# A nanobody against the helical face of XisI

The target is the XisI protein from Cyanophyceae: MDTMMFYQNTVEKILKDYAEIPYSYGDIRQYVIVDAERTHFLLFNEGWNGKKRVHGVVTHVEIRDSKLWIHFDGTEDGITDELVTAGISKENIVLAFHPPQVRQHTGYAIA

The starting binder is a nanobody (VHH): EVQLVESGGGVVQPGGSLRLSCVASRITDPILSMAWYRQTPGNQRDWLATIRFTGRTYYADSVKGRFTVSRDNAKNTVYLQMNSLRPEDTALYYCRDTSNDYWGQGTLVTVSS

Predicted complex (target, then binder):
Amino acid sequence: MDTMMFYQNTVEKILKDYAEIPYSYGDIRQYVIVDAERTHFLLFNEGWNGKKRVHGVVTHVEIRDSKLWIHFDGTEDGITDELVTAGISKENIVLAFHPPQVRQHTGYAIA
Amino acid sequence: EVQLVESGGGVVQPGGSLRLSCVASRITDPILSMAWYRQTPGNQRDWLATIRFTGRTYYADSVKGRFTVSRDNAKNTVYLQMNSLRPEDTALYYCRDTSNDYWGQGTLVTVSS
């Protein structure tokens, strides 16, 4: 399995595992959306909590320049540790939800 | 070809405790997420708890505060500590590798006086 395929499969697996955790309220489902090139992976929730519409991206990961760019992560504890535990080196993960000057202090890749 | 084997089920009185184990074997990739379910006759399997590879845990409201899931990654084992057991906890308990969608065979828990 080449590096690109390893990244694609790992991100998708982690997000799908997260999507399997039921909400305790409302009529809400979670699922993973992947673009045609398999470079963008979104954990998405959709449904209703009473009359309130629930519709949004929970997590967005892009594979770009042979690195994982985490653009948004609304999971309670984040997915970054899980990516590292699954075997993706910190130097190949960009915490893109931080401005670049903050990234230099995180131990992850700047770009 | 992951194989999951649950153990620790048995007969216990109301208010008692049991600890279930789920041992994973034939592992080629890390098991990222493990969950416990239970099933009563004539019903679908109910999700109880999930533990992720990092140790993060999630619980159904029905068992929160009474059940605790934990894992020992060195032994590829996940545990379910069940306290303050009630007759309605009587069920067949399954562990599941949610990453690869493998299920164990189940272990029976009976809570009766």
């Amino acid at each position: 399995m080449d590096t690109m395929m390893f990244y694609q499969n790992t991100v998708e697996k982690i997000l799908k595992d997260y999507a399997e955790i039921p909400y305790s309220y409302g009529d809400i489902r979670q699922y993973v959306i992947v673009d045609a090139e398999r470079t963008h992976f979104l954990l998405f929730n959709e449904g209703w909590n009473g009359k309130k519409r629930v519709h949004g991206v929970v997590t967005h990961v892009e594979i770009r320049d042979s690195k994982l760019w985490i653009h948004f992560d609304g999971t309670e504890d984040g997915i970054t540790d899980e990516l590292v535990t699954a075997g993706i080196s910190k130097e190949n993960i960009v915490l893109a939800f931080h401005p670049p000057q903050v990234r230099q202090h995180t131990g992850y890749a700047i770009a | 070809e992951v194989q999951l084997v649950e153990s620790g089920g048995g007969v216990v009185q109301p208010g008692g405790s049991l600890r279930l184990s789920c041992v994973a074997s034939r592992i080629t990739d890390p098991i990222l997420s493990m969950a416990w379910y239970r099933q009563t006759p004539g019903n679908q399997r109910d999700w109880l708890a999930t533990i992720r590879f990092t140790g993060r845990t999630y619980y159904a409201d029905s068992v929160k505060g009474r059940f605790t899931v934990s894992r020992d990654n060195a032994k590829n084992t996940v545990y379910l500590q069940m306290n303050s057991l009630r007759p309605e906890d009587t069920a067949l308990y399954y562990c599941r590798d949610t990453s690869n969608d493998y299920w164990g065979q189940g272990t029976l828990v009976t809570v009766s006086s």

Residues are numbered sequentially along each chain, not by an antibody scheme. All structures and binding outcomes described here come from computation, and none has been measured.

The site is largely helical and rich in acidic residues. One stretch of the target presents K13, I14, D17, Y18 and E20 on a helix, then I21 and P22 in a loop. Another runs from the loop residues T75, E76 and D77 into a helix bearing G78, D81, E82, T85 and A86. The binder's CDR1, CDR3 and framework residue W47 face the first stretch, while CDR2 spans both.

Each mutant carries one substitution in the binder and is compared with the parent sequence, meaning the best design up to that point.

## CDR1 and CDR2 across the site

D29E lengthens an acidic CDR1 side chain that has no persistent contact with the target. The mutant scores about level with the parent sequence and is not kept. E29 only grazes target K13, probably too lightly for the opposite charges to add much.

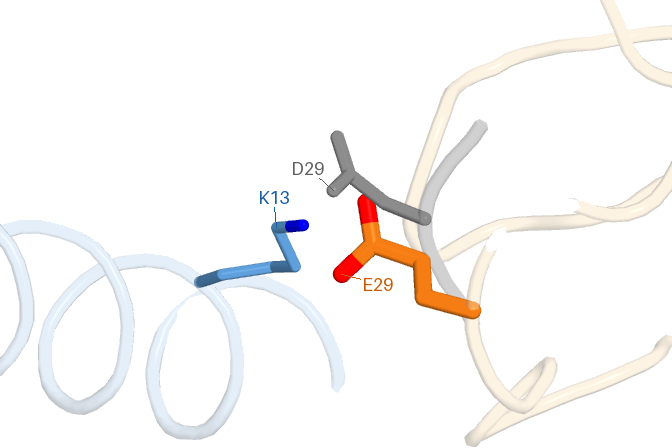
D29E is shown beside target K13, with the old side chain in gray, the new one in orange and the target in blue. The close-ups each come from a single predicted structure, whose polar contacts are dashed; the text follows the consensus of the predictions, so the two can differ.

R56A removes a CDR2 arginine that forms salt bridges with target D77, D81 and E82, and that also rests against D77 and hydrogen bonds to its backbone. The substitution is predicted to be harmless, though without a gain the parent sequence keeps R56. A56 still touches D77, and binder R52 acquires a salt bridge to target D17. That new pairing may compensate, or the lost bridges may be worth little, as is common where water competes for charged groups.

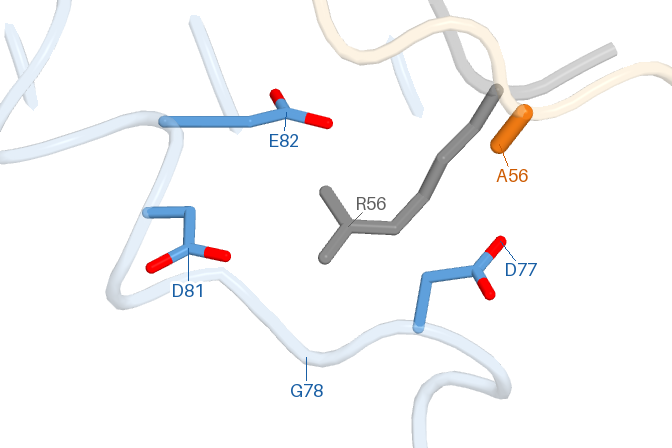
R56A is shown with target D77, G78, D81 and E82.

In CDR1, S33L puts a leucine in place of a serine that lies against target D17. The modelled interaction gets much weaker, and serine stays. The mutant cannot be placed reliably on the target, so there are no new contacts to read. A plausible cause is that the space beside D17 is too tight for a larger side chain.

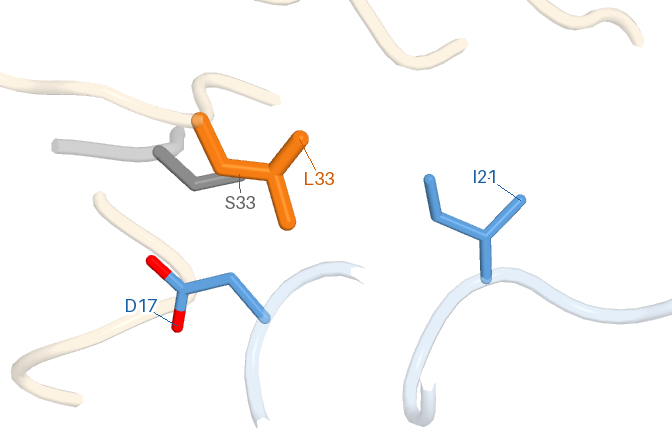
S33L is shown with target D17 and I21.

Y58K exchanges a CDR2 tyrosine, which rests on target I21, for lysine. This mutant scores far below the parent sequence and is dropped. No dependable binding geometry emerges. An aromatic ring offers isoleucine a broad nonpolar surface, which a flexible, charged chain presumably cannot replace, even on an acidic target.

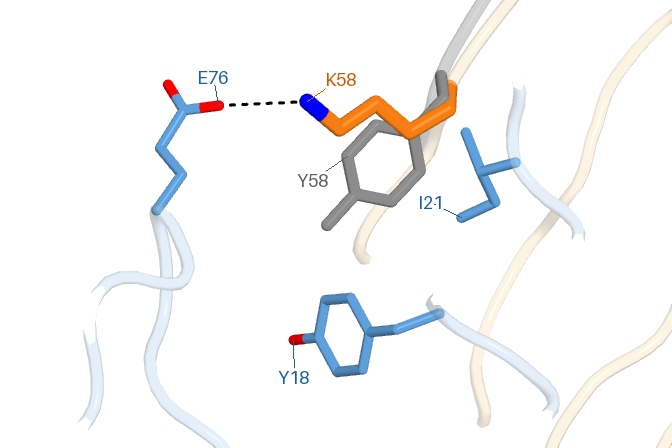
Y58K is shown with target Y18, I21 and E76.

## The CDR2 tip and the helix around T85

F53Y adds a hydroxyl to the CDR2 ring that leans on target T85. The modelled interaction is essentially unchanged, and the parent sequence stands. Y53 meets T85 as phenylalanine does, and the hydroxyl appears to find no partner on the target.

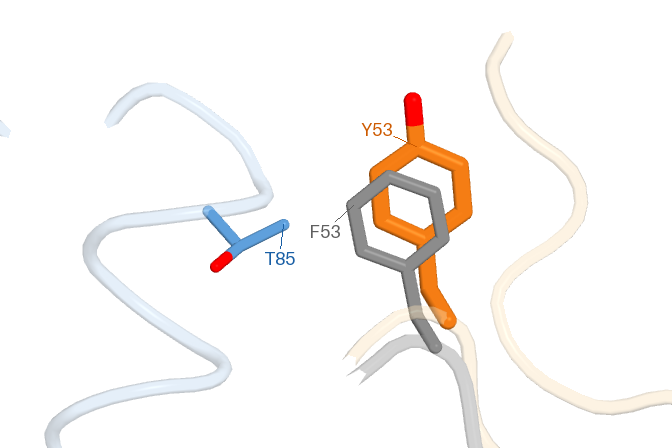
F53Y is shown with target T85.

Next door, T54S takes a methyl group from a threonine that only brushes target D81 and E82. The mutant scores about the same as the parent sequence and is not adopted. S54 has no lasting contact with the target, suggesting that the light touch of threonine contributes little in this setting.

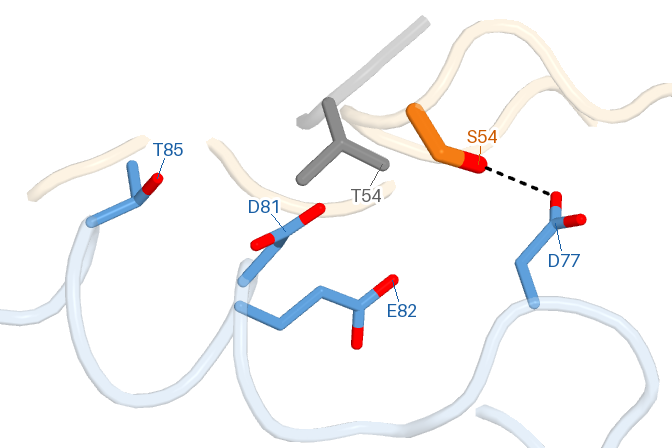
T54S is shown with target D77, D81, E82 and T85.

F53L replaces the ring on target T85 with a branched aliphatic side chain. The mutant is expected to be a stronger binder, and it becomes the parent sequence. L53 lies against the same T85, so the contacts alone do not explain the gain. Leucine may simply fit against this helix more easily than either phenylalanine or tyrosine.

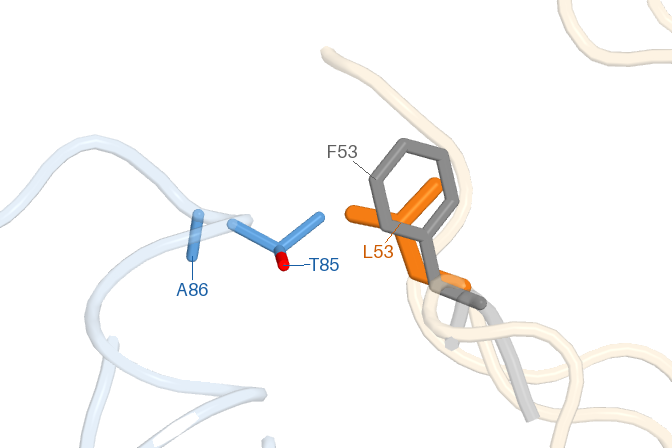
F53L is shown with target T85 and A86.

With L53 in place, binder T54 sits against target D81 and E82, and T54Y introduces a large ring there. The substitution is predicted to be very harmful and is discarded. Y54 touches D81 and hydrogen bonds to target T85, but contacts shift well beyond it. Binder L32 moves from target K13 to I14, and binder S33 trades packing on target D17 for a hydrogen bond. Binder R52 loses a hydrogen bond to the I14 backbone and gains a salt bridge to D17. The likely reading is that the nanobody must shift to accommodate the ring, at a cost the new bonds do not repay.

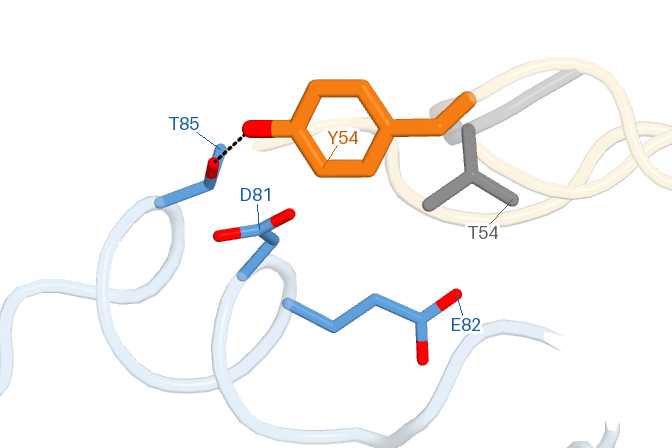
T54Y is shown with target D81, E82 and T85, with the old binder laid onto the new pose.

## CDR1 and CDR3 along the helix from K13 to E20

L32I moves the branch point of a CDR1 side chain that contacts target K13. The change is predicted to be harmless but no improvement, so leucine remains. I32 reaches target I14 and D17 as well as K13. Either aliphatic residue seems to serve, and touching more residues need not mean a better fit.

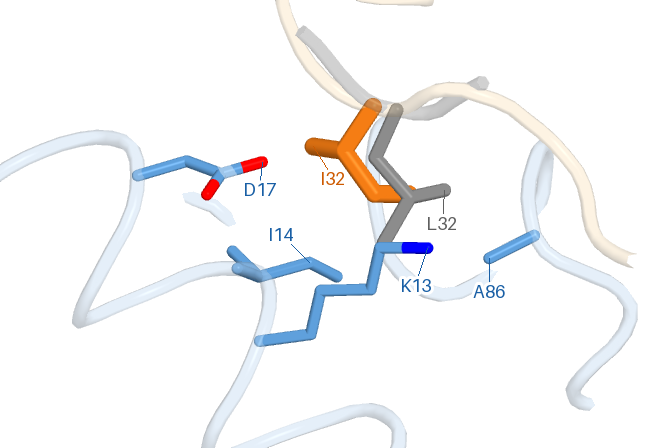
L32I is shown with target K13, I14, D17 and A86.

In CDR3, R96 forms a salt bridge with target E20, and R96I replaces it with a branched hydrocarbon. The mutant scores far below the parent sequence. I96 makes no sustained contact with the target, probably because it has neither the reach nor the charge to engage E20.

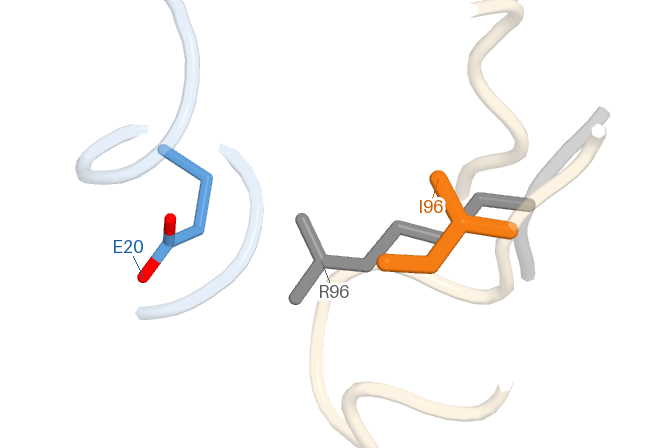
R96I is shown with target E20.

R96V puts the smaller valine in place of the same partner of target E20. Again the modelled interaction gets much weaker. V96 also stays out of steady contact, which points to the missing salt bridge more than to the particular bulk of isoleucine.

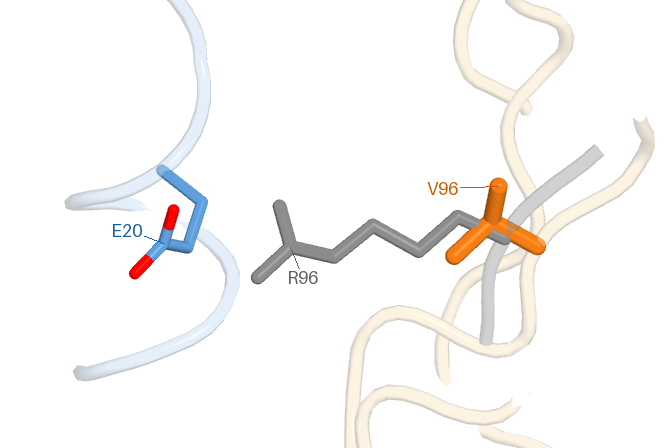
R96V is shown with target E20.

R96Y swaps the arginine paired with target E20 for a long aromatic side chain that can donate a hydrogen bond. This mutant is expected to be a weaker binder, though the drop is smaller than with isoleucine or valine. Y96 finds no stable partner, and binder T54 loses its packing on target D81. None of these neutral residues engages E20, so a long, positive side chain appears to matter. The parent sequence retains R96.

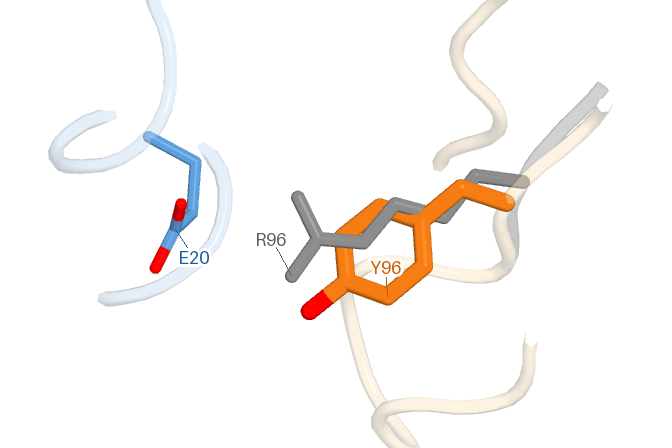
R96Y is shown with target E20.

S33R places a positive charge where the CDR1 serine touches the negative D17 of the target. The substitution is predicted to be strongly harmful and is not kept. As with leucine, the modelling yields no trustworthy arrangement of the complex. Since a nonpolar and a charged replacement fare alike, their size is the likelier problem.

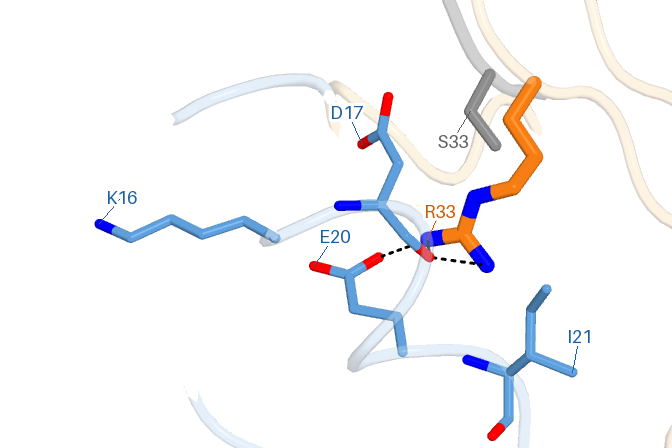
S33R is shown with target K16, D17, E20 and I21.

T98V turns the hydroxyl of a CDR3 threonine, a residue hydrogen bonded to target D17, into a methyl group. The mutant scores above the parent sequence and takes its place, now carrying F53L+T98V. V98 nestles against target D17 and E20, while binder S33 gains a hydrogen bond to D17. The aspartate thus keeps a polar partner, and valine, nearly the shape of threonine, probably adds useful packing against the carbon portions of these acidic residues.

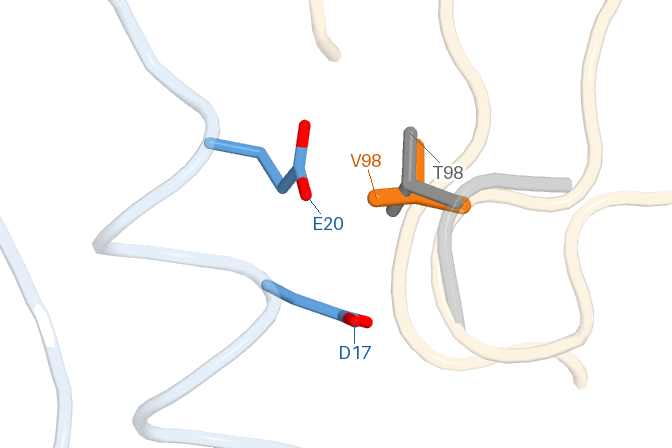
T98V is shown with target D17 and E20.

## The surface around D17 and Y18

Binder R52, in CDR2, spans both helices. It lies against target D17 and Y18, hydrogen bonds to the backbone of I14 and forms a salt bridge with E82. R52Y substitutes a phenol ring. The modelled interaction gets far weaker, and the parent sequence is unchanged. Y52 contacts target D17, Y18, I21 and E82 and hydrogen bonds to the D17 backbone. Elsewhere in the binder, T54 gains a hydrogen bond to E82, R56 switches its salt bridge from target E76 to D81, and T50 loses contact with I21. The contacts give no clear explanation, but fitting the hydroxyl against the backbone may force an awkward placement.

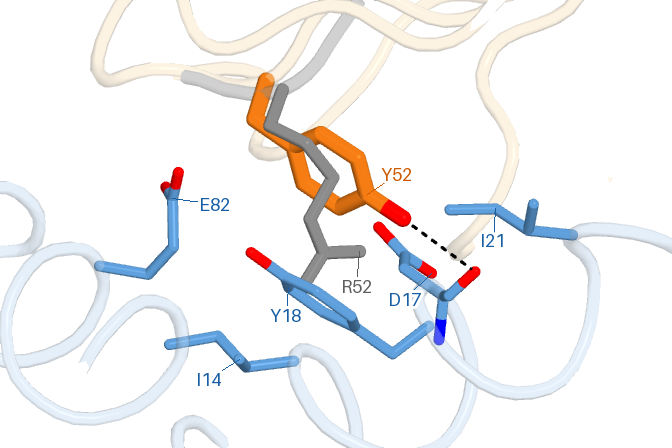
R52Y is shown with target I14, D17, Y18, I21 and E82.

S99K alters a CDR3 serine that rests on target K13 and hydrogen bonds to target D17 through both backbone and side chain. The mutant is expected to be a much weaker binder and is set aside. Its position on the target is too uncertain to interpret. Lysine probably disrupts the close bonding to D17, and it would also bring a like charge near K13.

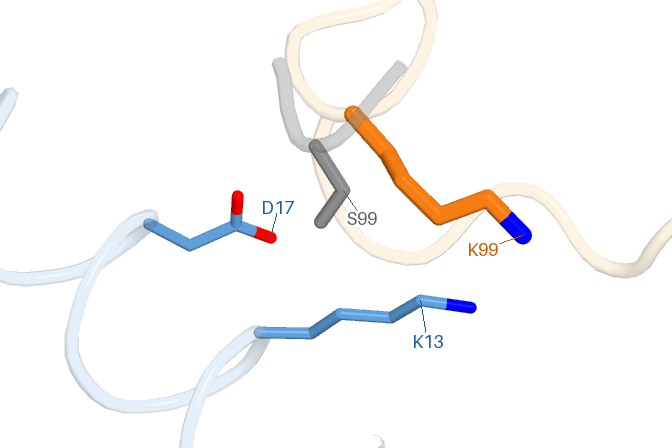
S99K is shown with target K13 and D17.

S99L gives the same serine, with its contacts to target K13 and D17, an uncharged replacement. It too scores far below the parent sequence, so S99 stays. L99 touches target K13, K16 and D17, but the hydrogen bonds are gone. Binder S33 and V98 lose their packing on D17, and binder W47 comes away from target I21. In exchange, binder L32 reaches D17, and binder R52 pairs with D17 and touches I21. Together with the lysine result, this suggests that the position needs a small residue able to hydrogen bond to the aspartate.

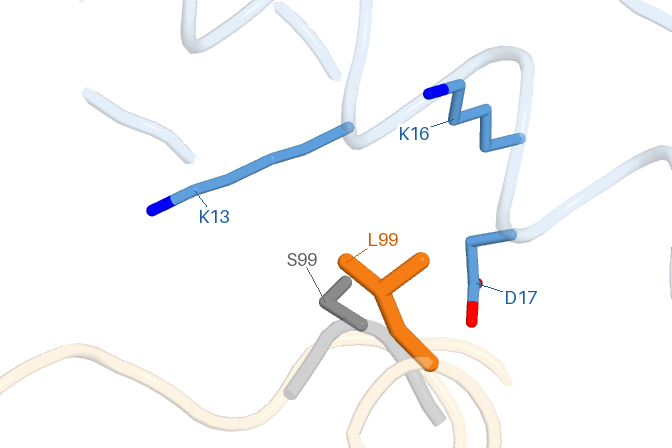
S99L is shown with target K13, K16 and D17.

R52F places a plain phenyl ring where arginine meets target D17, Y18, E82 and the I14 backbone. The substitution is predicted to be helpful and is carried forward. F52 lies against target D17, Y18, I21 and E82. Binder T54 now hydrogen bonds to E82 through both backbone and side chain, and binder R56 leaves target E76 and D77 for a salt bridge with D81. Unlike the tyrosine mutant, this one keeps binder T50 on I21. Both rings give up the arginine's salt bridge and touch the same residues, so their opposite outcomes implicate the hydroxyl. Without it, the ring can presumably settle between the helices without displacing its neighbors.

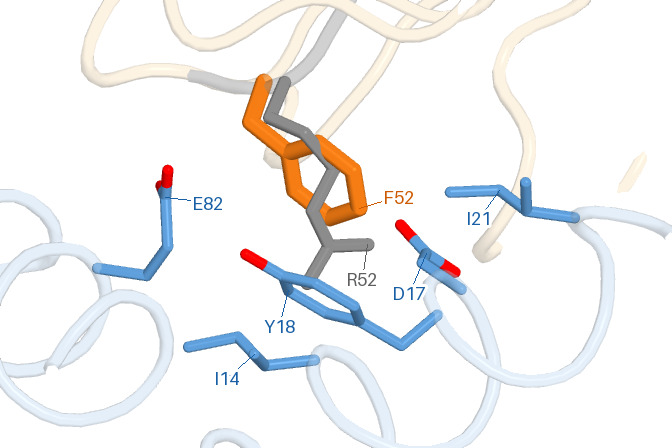
R52F is shown with target I14, D17, Y18, I21 and E82.

## The interface as a whole

The best design overall is R52F+F53L+T98V. It scores far above the starting nanobody, and its interface is predicted with confidence.

Its sequence is: EVQLVESGGGVVQPGGSLRLSCVASRITDPILSMAWYRQTPGNQRDWLATIFLTGRTYYADSVKGRFTVSRDNAKNTVYLQMNSLRPEDTALYYCRDVSNDYWGQGTLVTVSS

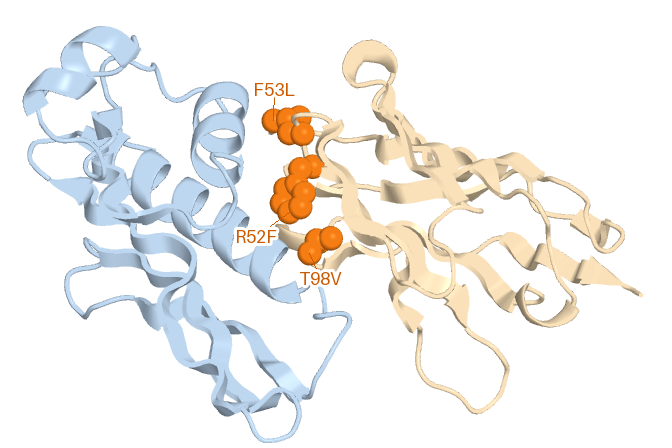
The whole final complex is shown with the target in pale blue, the binder in pale orange and the side chains of R52F+F53L+T98V as orange spheres.

The predictions favor a binder that combines nonpolar packing with closely placed polar groups. Target Y18, I21 and P22 form a patch covered by binder W47, T50, F52 and Y58, with Y58 also hydrogen bonding to Y18. Phenylalanine is preferred at 52 and tyrosine is worth keeping at 58, while W47 and T50 remain untested. Aliphatic side chains are favored at 53, against target T85, and at 98, against target D17 and E20. Target D17 is best served by small hydrogen-bonding residues at binder positions 33 and 99, target E20 by arginine at 96, and target E82 by a compact residue such as threonine at 54.

The predictions argue against bulk at binder positions 33, 54 and 99, lysine at 58, tyrosine at 52 and loss of the charge at 96. Positions 29, 32 and 56 tolerate the substitutions tried. Although the site is acidic, positive charge is not favored everywhere: of the arginines examined, the one at 96 appears necessary, the one at 56 dispensable, and the one at 52 better replaced by phenylalanine.